The binder covers a largely helical patch on a four helix bundle protein from Bacteroidota, taking in the start of the chain and much of the last helix. It is a nanobody, numbered sequentially along its chain rather than by an antibody scheme. Structures and binding effects here are all computed, not measured, and may be mistaken.

Target: MRKEIEKRLIQLSLNINRVCKNLDNSYLTYHITKQIIRSSTSAALNYGEAQAAESKKDFIHKTSIVLKELRETKISLILLEDTIKDSPNHDVKNCQNECDQLVAIFHKTVATARSKS

Starting nanobody: EVQLVESGGGLVQAGGSLRLSCAASGFTISNNFFYWYRQAPGKEREWVAAILDGDKTYYADSVKGRFTISRDNSKNTVYLQMNSLKPEDTAVYYCNVLLFGDDGDIRSYWGQGTQVTVSS

Modelled complex:
Amino acid sequence: MRKEIEKRLIQLSLNINRVCKNLDNSYLTYHITKQIIRSSTSAALNYGEAQAAESKKDFIHKTSIVLKELRETKISLILLEDTIKDSPNHDVKNCQNECDQLVAIFHKTVATARSKS
Amino acid sequence: EVQLVESGGGLVQAGGSLRLSCAASGFTISNNFFYWYRQAPGKEREWVAAILDGDKTYYADSVKGRFTISRDNSKNTVYLQMNSLKPEDTAVYYCNVLLFGDDGDIRSYWGQGTQVTVSS
């Protein structure tokens, strides 16, 4: 299961990058896309590190960072959608749906692990 | 042991409706994340719908507005209501659950699948 979650995070980052490459070069769009690429990539990388965690506490800490980065990505996708509202993009909405599900998964992972420690 | 058993598949004419059931045993379905996937011949398995905490639901673009995922905790069963069916909805449909462990692990379980065939 951990490898499937890692794959979803990587695929989300790749999908976000593809969407961003197809957008115009307005200043606001450029700023938002740099932030989304950073946060989505960071989420995938931090989860990769969490799989090598040396303790439950370390795993919870690293997955909490993943959750933080996914929440930033979620907000950035909302901002991106508003910026491009005159040219609606189903790929942006698909990224939003996947990101929202991953936020829920990581929220529950952290909450469940903390409630029993 | 955790088990998921899908039912409700069959042959239906385009424009028709079916309701799939996913009966769960070995755990209670409340507070767990459920998914429907489908796989057409020669294609990769694709996500269709999800129901998460608080009955928050998500749908693939191809089924949005036509399919509804729901659950009935009293029957320990998850449903997929499929309306306005199209030939391209023809596939084996799979139910999937994510269980969250106290060690922070996520366990995934799959049903055997149920065939849905939509004739033109």

Each trial alters the working design, the best nanobody so far.

## Trial 1: Position 58

In the binder's CDR2, Tyr58 lies against target residues Asn97, Asp100 and Gln101, hydrogen-bonding to Asp100. Is the Y58Q variant predicted to bind more tightly?

Yes, more tightly, and it becomes the working design. The glutamine only grazes Asp100 and Gln101, but the binder's Trp47 now meets Asn97 and Gln101. Removing the ring may let neighbors settle differently.

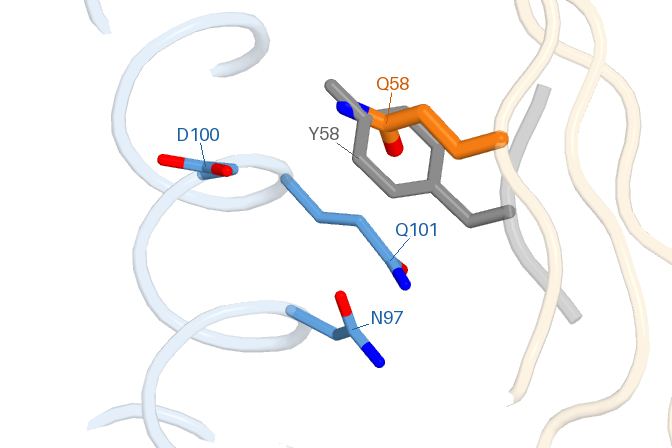
Y58Q beside target Asn97, Asp100 and Gln101, with the old side chain gray, the new one orange and target residues blue. In every panel, a dashed line is a polar contact in that particular model; a bond that most other predictions lack is treated as absent in the text.

## Trial 2: CDR2 and CDR3 together

The binder's Lys56 now has no steady contact, while in CDR3 Gly101 brushes target Thr112 and Asp105 pairs with target Arg2. Would you expect K56R+G101L+D105R to make a stronger or weaker binder?

Stronger, the prediction says, and all three carry forward. Arg56 forms a salt bridge with target Asp100, Arg105 rests on target Phe59, and Leu101 still only brushes Thr112. The arginines' reach may help, though no change is isolated.

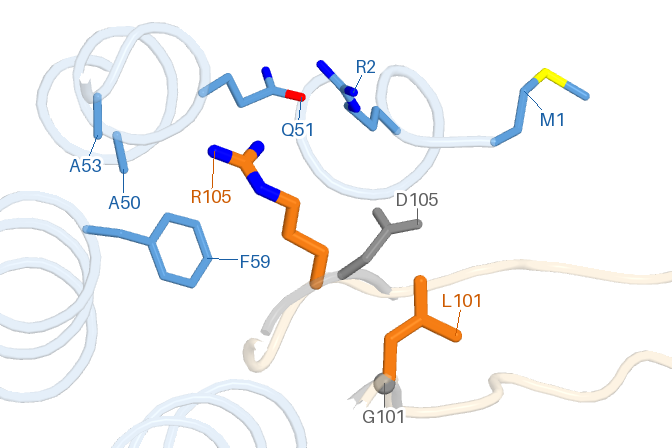
D105R and G101L, with target Arg2, Gln51, Ala53 and Phe59.

## Trial 3: Arginine at 108

Ser108, in the binder's CDR3, hydrogen-bonds to target Glu4. Does S108R improve or worsen predicted binding?

It worsens it greatly. Arginine gains a salt bridge to Glu4 but comes close to the target's positive Arg8, and other CDR3 contacts loosen. Repulsion and bulk probably outweigh the new pairing.

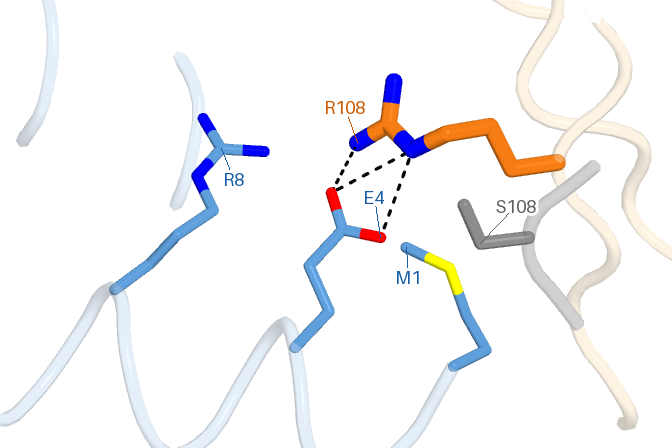
S108R, with target Met1, Glu4 and Arg8.

## Trial 4: Isoleucine at 108

S108I replaces the same Glu4-bonded serine with a hydrophobic residue. True or false: it strengthens predicted binding.

False; binding is essentially unchanged, and serine stays. Isoleucine leans on target Glu4 and Ile5, perhaps offsetting the lost hydrogen bond.

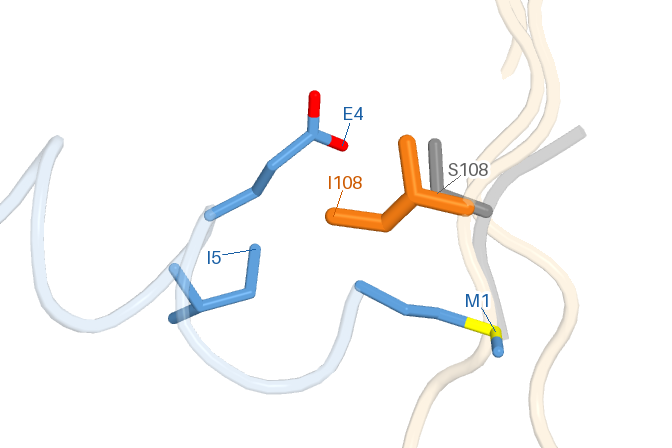
S108I, with target Met1, Glu4 and Ile5.

## Trial 5: Position 98

The binder's Leu98, in CDR3, sits against target Ile5 and Ile105. Should the L98W variant bind more tightly?

No, it is predicted to bind much less tightly. Tryptophan also reaches target Glu4 and Arg8, but binder residues 104 to 106 lose contacts. The ring probably crowds the loop.

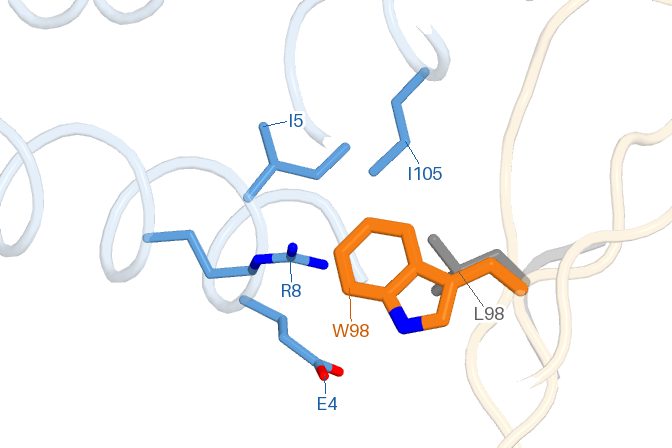
L98W, with target Glu4, Ile5, Arg8 and Ile105.

## Trial 6: All three loops

The binder's Tyr35, in CDR1, grazes target Arg8, Gln101 and Ile105, while its arginines at 56 and 105 engage target Asp100 and Phe59. Would Y35V+R56Q+R105K give a stronger or weaker binder?

Far weaker, as modelled. None of the replacements holds a steady contact, and even lysine, which keeps the charge, misses Phe59. The blame cannot be divided.

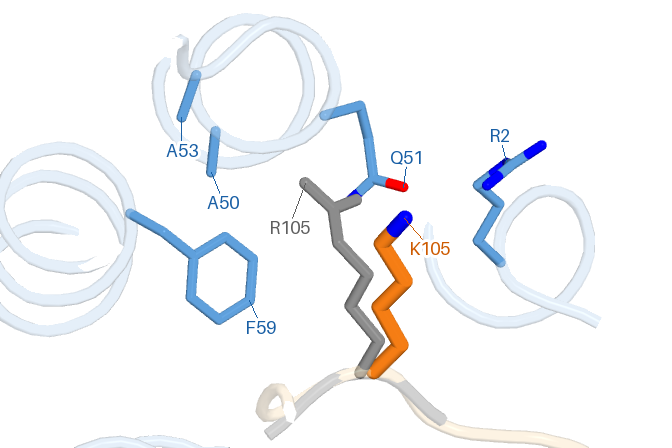
R105K, with target Arg2, Gln51, Ala53 and Phe59.

## Trial 7: Positions 58 and 105

The binder's Gln58 now hydrogen-bonds to target Asp100 and Gln101, and its Arg105 covers target Phe59. Does Q58Y+R105G improve or worsen binding?

It sharply worsens predicted binding. Tyrosine regains its packing on Asn97, Asp100 and Gln101 of the target, but glycine makes no steady contact. Losing Phe59 is a plausible cause, though both changes are suspects.

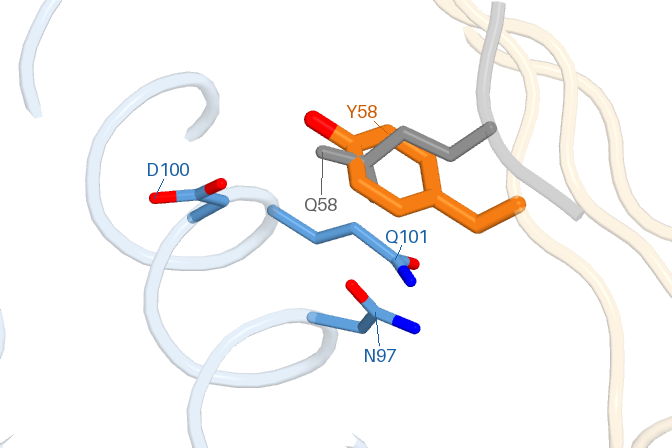
Q58Y, with target Asn97, Asp100 and Gln101.

## Trial 8: Moving charges

The binder's Tyr35, Arg56 and Ser108 lie by target Arg8, Asp100 and Glu4, respectively. True or false: Y35R+R56L+S108D strengthens binding.

False; predicted binding gets much weaker. Leu56 gives up the salt bridge, Arg35 sits near positive Arg8, and Asp108 meets negative Glu4. All three look electrostatically costly.

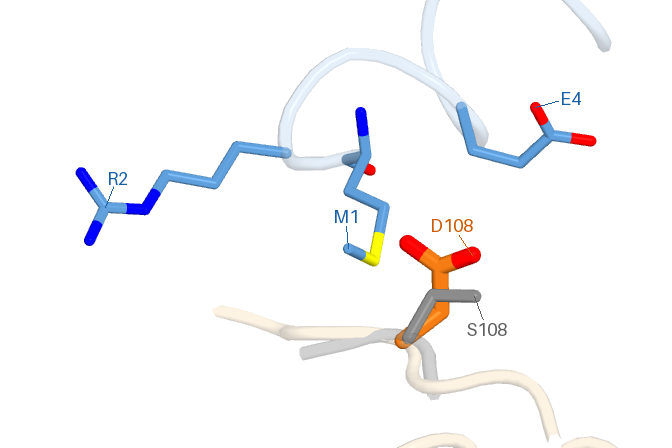
S108D, with target Met1, Arg2 and Glu4.

## Trial 9: Position 104

Gly104, in the binder's CDR3, makes a backbone hydrogen bond to target Thr109. Does the G104D variant bind more tightly?

No, far less tightly in the prediction. Aspartate touches target Phe59, and the hydrogen bond disappears. The loop may need glycine's flexibility, or a carboxylate may suit this aromatic neighbor poorly.

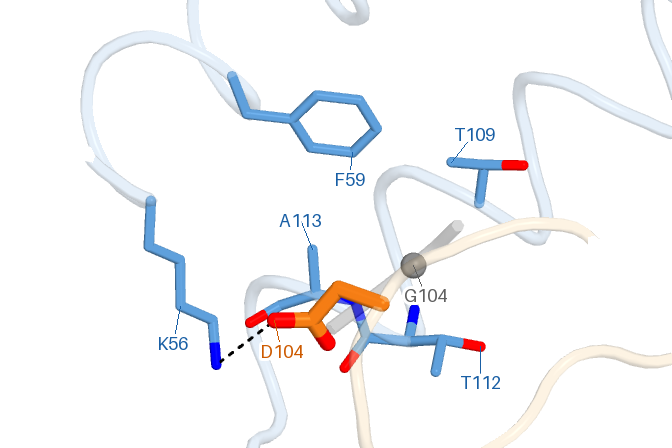
G104D, with target Lys56, Phe59, Thr109 and Thr112.

## Trial 10: Acids in CDR3

The binder's Gly104 and Ser108 hydrogen-bond to target Thr109 and Glu4. With G104E+S108D, would you call the result stronger or weaker?

It is computed to be much weaker. Glu104 reaches target Lys56, Phe59 and Ala113, and Asp108 bonds to target Met1's backbone. These contacts apparently cannot repay losing glycine and putting an acid beside Glu4.

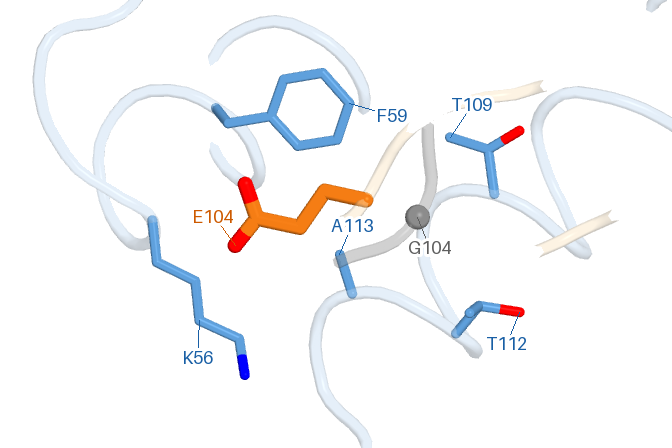
G104E, with target Lys56, Phe59, Thr109 and Ala113.

## Trial 11: Two phenylalanines

In the binder, CDR1's Phe34 has no steady target contact, while CDR3's Phe100 lies on target Ile105 and Lys108. Can you tell whether F34M+F100W improves or worsens binding?

It improves predicted binding, and both changes join the working design. Trp100 keeps those contacts, extends to target Thr109 and Thr112, and hydrogen-bonds to Thr109 as the binder's Gly104 lets go. A broader ring with an NH donor plausibly suits this partly polar surface, though Met34, still without contacts, could contribute indirectly.

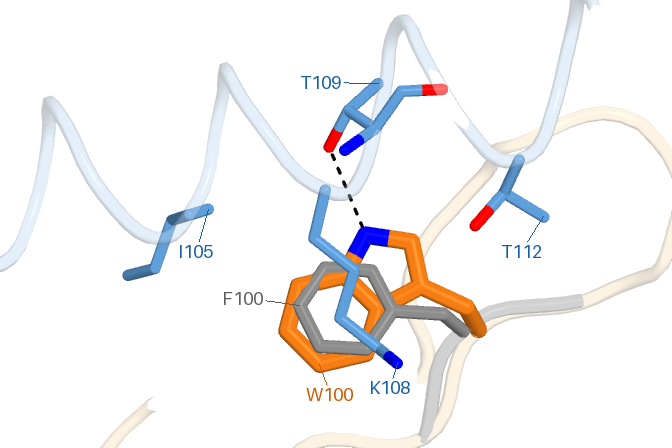
F100W, with target Ile105, Lys108, Thr109 and Thr112.

## Trial 12: Arginine and proline

The binder's Gln58 bonds to target Asp100 and Gln101. Its Arg105 now hydrogen-bonds to the backbone of target Gln51 and Ala53, besides covering Phe59. True or false: Q58R+R105P strengthens binding.

False; modelled binding falls steeply. Arg58 pairs with Asp100, but the binder's Arg56 loses that same bridge, and proline holds nothing steadily. The pair probably costs an anchor without adding one.

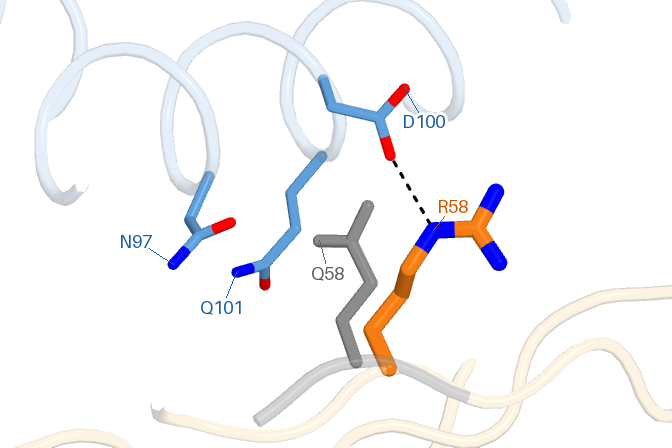
Q58R, with target Asn97, Asp100 and Gln101.

## Trial 13: Aliphatic swaps

The binder's Leu98 touches target Ile5 and Ile105, its Ile106 touches Ile5, and its Ser108 bonds to target Glu4. Is L98V+I106L+S108A expected to bind more tightly?

No, the prediction is much less tightly. Val98 loses Ile105, Leu106 picks it up, and Ala108 touches Glu4 without a hydrogen bond. Exact shape may matter, but these modest shifts hardly explain so large a drop.

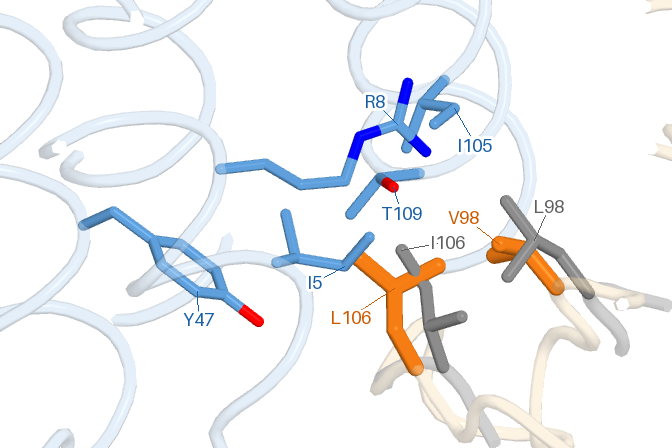
I106L and L98V, with target Ile5, Arg8, Tyr47 and Ile105.

## Trial 14: Two leucines

Phe33, in the binder's CDR1, covers target Ala104, Ile105 and Lys108, while CDR3's Arg107 has no steady partner. Would F33L+R107L make a stronger or weaker binder?

Weaker, by prediction. Leu33 no longer reaches Lys108, and Leu107 just skims target Met1. The binder's Arg105 also ends up near the target's positive Arg2, so either lost coverage or repulsion could contribute.

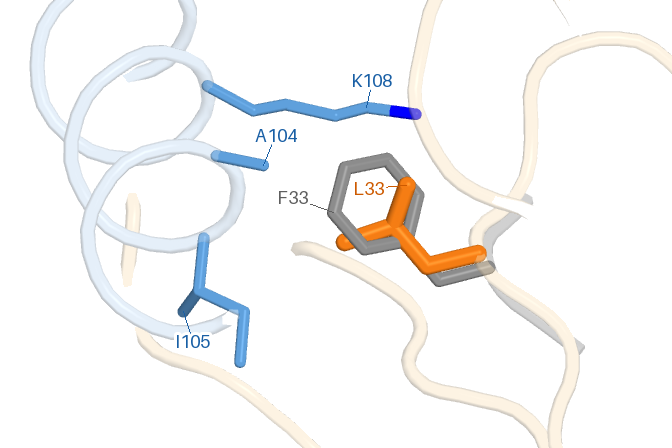
F33L, with target Ala104, Ile105 and Lys108.

## Trial 15: Position 58 alone

The binder's Gln58 still bonds to target Asp100 and Gln101. Does Q58Y alone improve or worsen predicted binding?

Neither; it looks neutral, and glutamine stays. Tyrosine restores its original contacts, but the binder's Arg56 loses Asp100 and its Trp47 loses Gln101. Glutamine's early advantage seems to depend on context, and trial 7's drop now points more toward R105G.

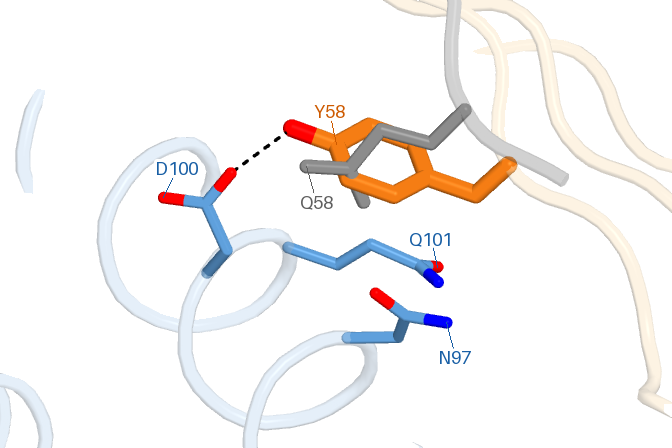
Q58Y, with target Asn97, Asp100 and Gln101.

## Trial 16: Along CDR3

The binder's Asp102 grazes target Thr112 and Ala113, its Asp103 grazes Phe59 and Ala113, and its Ile106 rests on target Ile5. True or false: D102R+D103T+I106T strengthens binding.

False; predicted binding is far weaker. The variant cannot be reliably placed on the target, so its contacts offer no explanation.

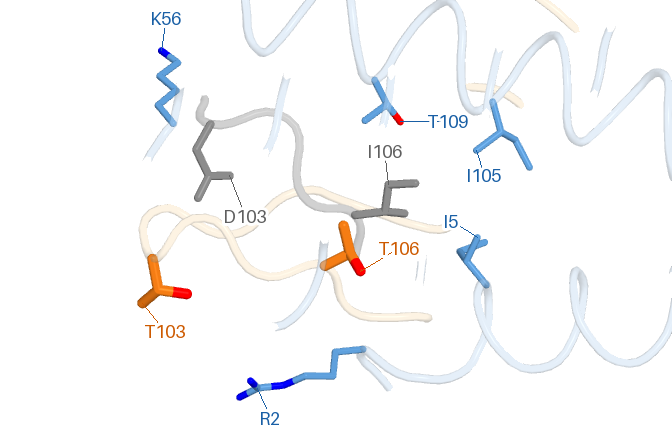
I106T and D103T laid onto the working design's pose, with target Arg2, Ile5, Ile105 and Thr109.

## Trial 17: Positions 56 and 108

The binder's Arg56 pairs with target Asp100, and its Ser108 bonds to target Glu4. Does the R56Q+S108E variant bind more tightly?

No, much less tightly as computed, and its placement is again uncertain. Removing a salt bridge and adding an acid near Glu4 could both hurt.

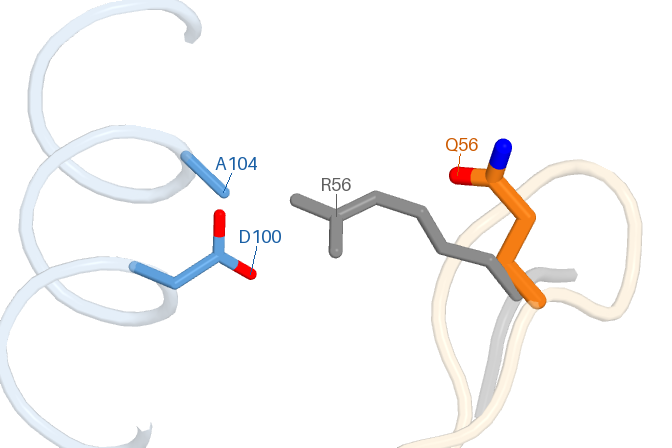
R56Q laid onto the working design's pose, with target Asp100 and Ala104.

## Trial 18: Position 102

The binder's Asp102 only skims target Thr112 and Ala113. Would D102E give a stronger or weaker binder?

Neither; predicted binding is comparable, and aspartate stays. Glutamate keeps the charge and the same glancing contacts, so the extra length probably matters little.

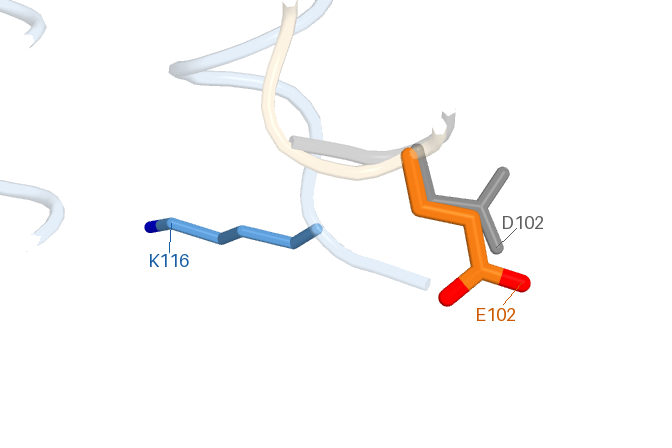
D102E, with target Lys116.

## What this target wants

The best design comes from trial 11 and carries F34M+K56R+Y58Q+F100W+G101L+D105R. It is predicted to bind far better than the start, with a confidently modelled interface.

Final nanobody: EVQLVESGGGLVQAGGSLRLSCAASGFTISNNFMYWYRQAPGKEREWVAAILDGDRTQYADSVKGRFTISRDNSKNTVYLQMNSLKPEDTAVYYCNVLLWLDDGRIRSYWGQGTQVTVSS

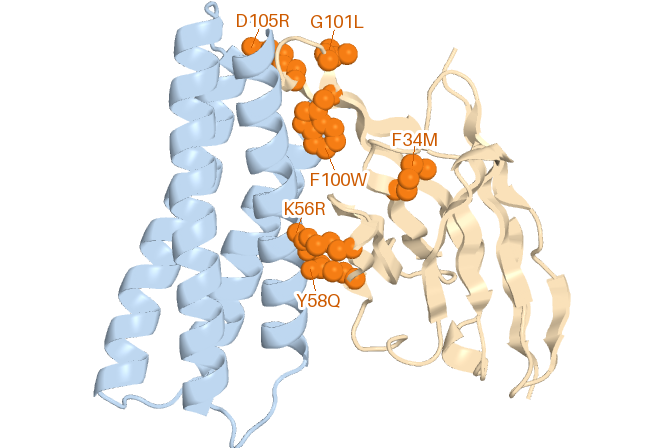
The final complex, with the target pale blue, the binder pale orange and side chains that differ from the start as orange spheres.

The predictions favor hydrophobic cover over the target's Ile5, Ile105 and Lys108, supplied by the binder's Phe33, Leu98, Trp100 and Ile106. Size appears to be position-specific: tryptophan fits at 100, where it also bonds to target Thr109, but not at 98.

Around that core, they favor arginine at binder position 56 for target Asp100, and at 105 for target Phe59 and the nearby backbone, although both were only tested alongside other changes. Position 58 accepts glutamine or tyrosine in the final context, and 108 accepts uncharged serine or isoleucine.

They argue against acids in place of the binder's Gly104, acids beside target Glu4, and arginines near target Arg8. Extra contacts, even a salt bridge, seem to help little when they displace good ones nearby.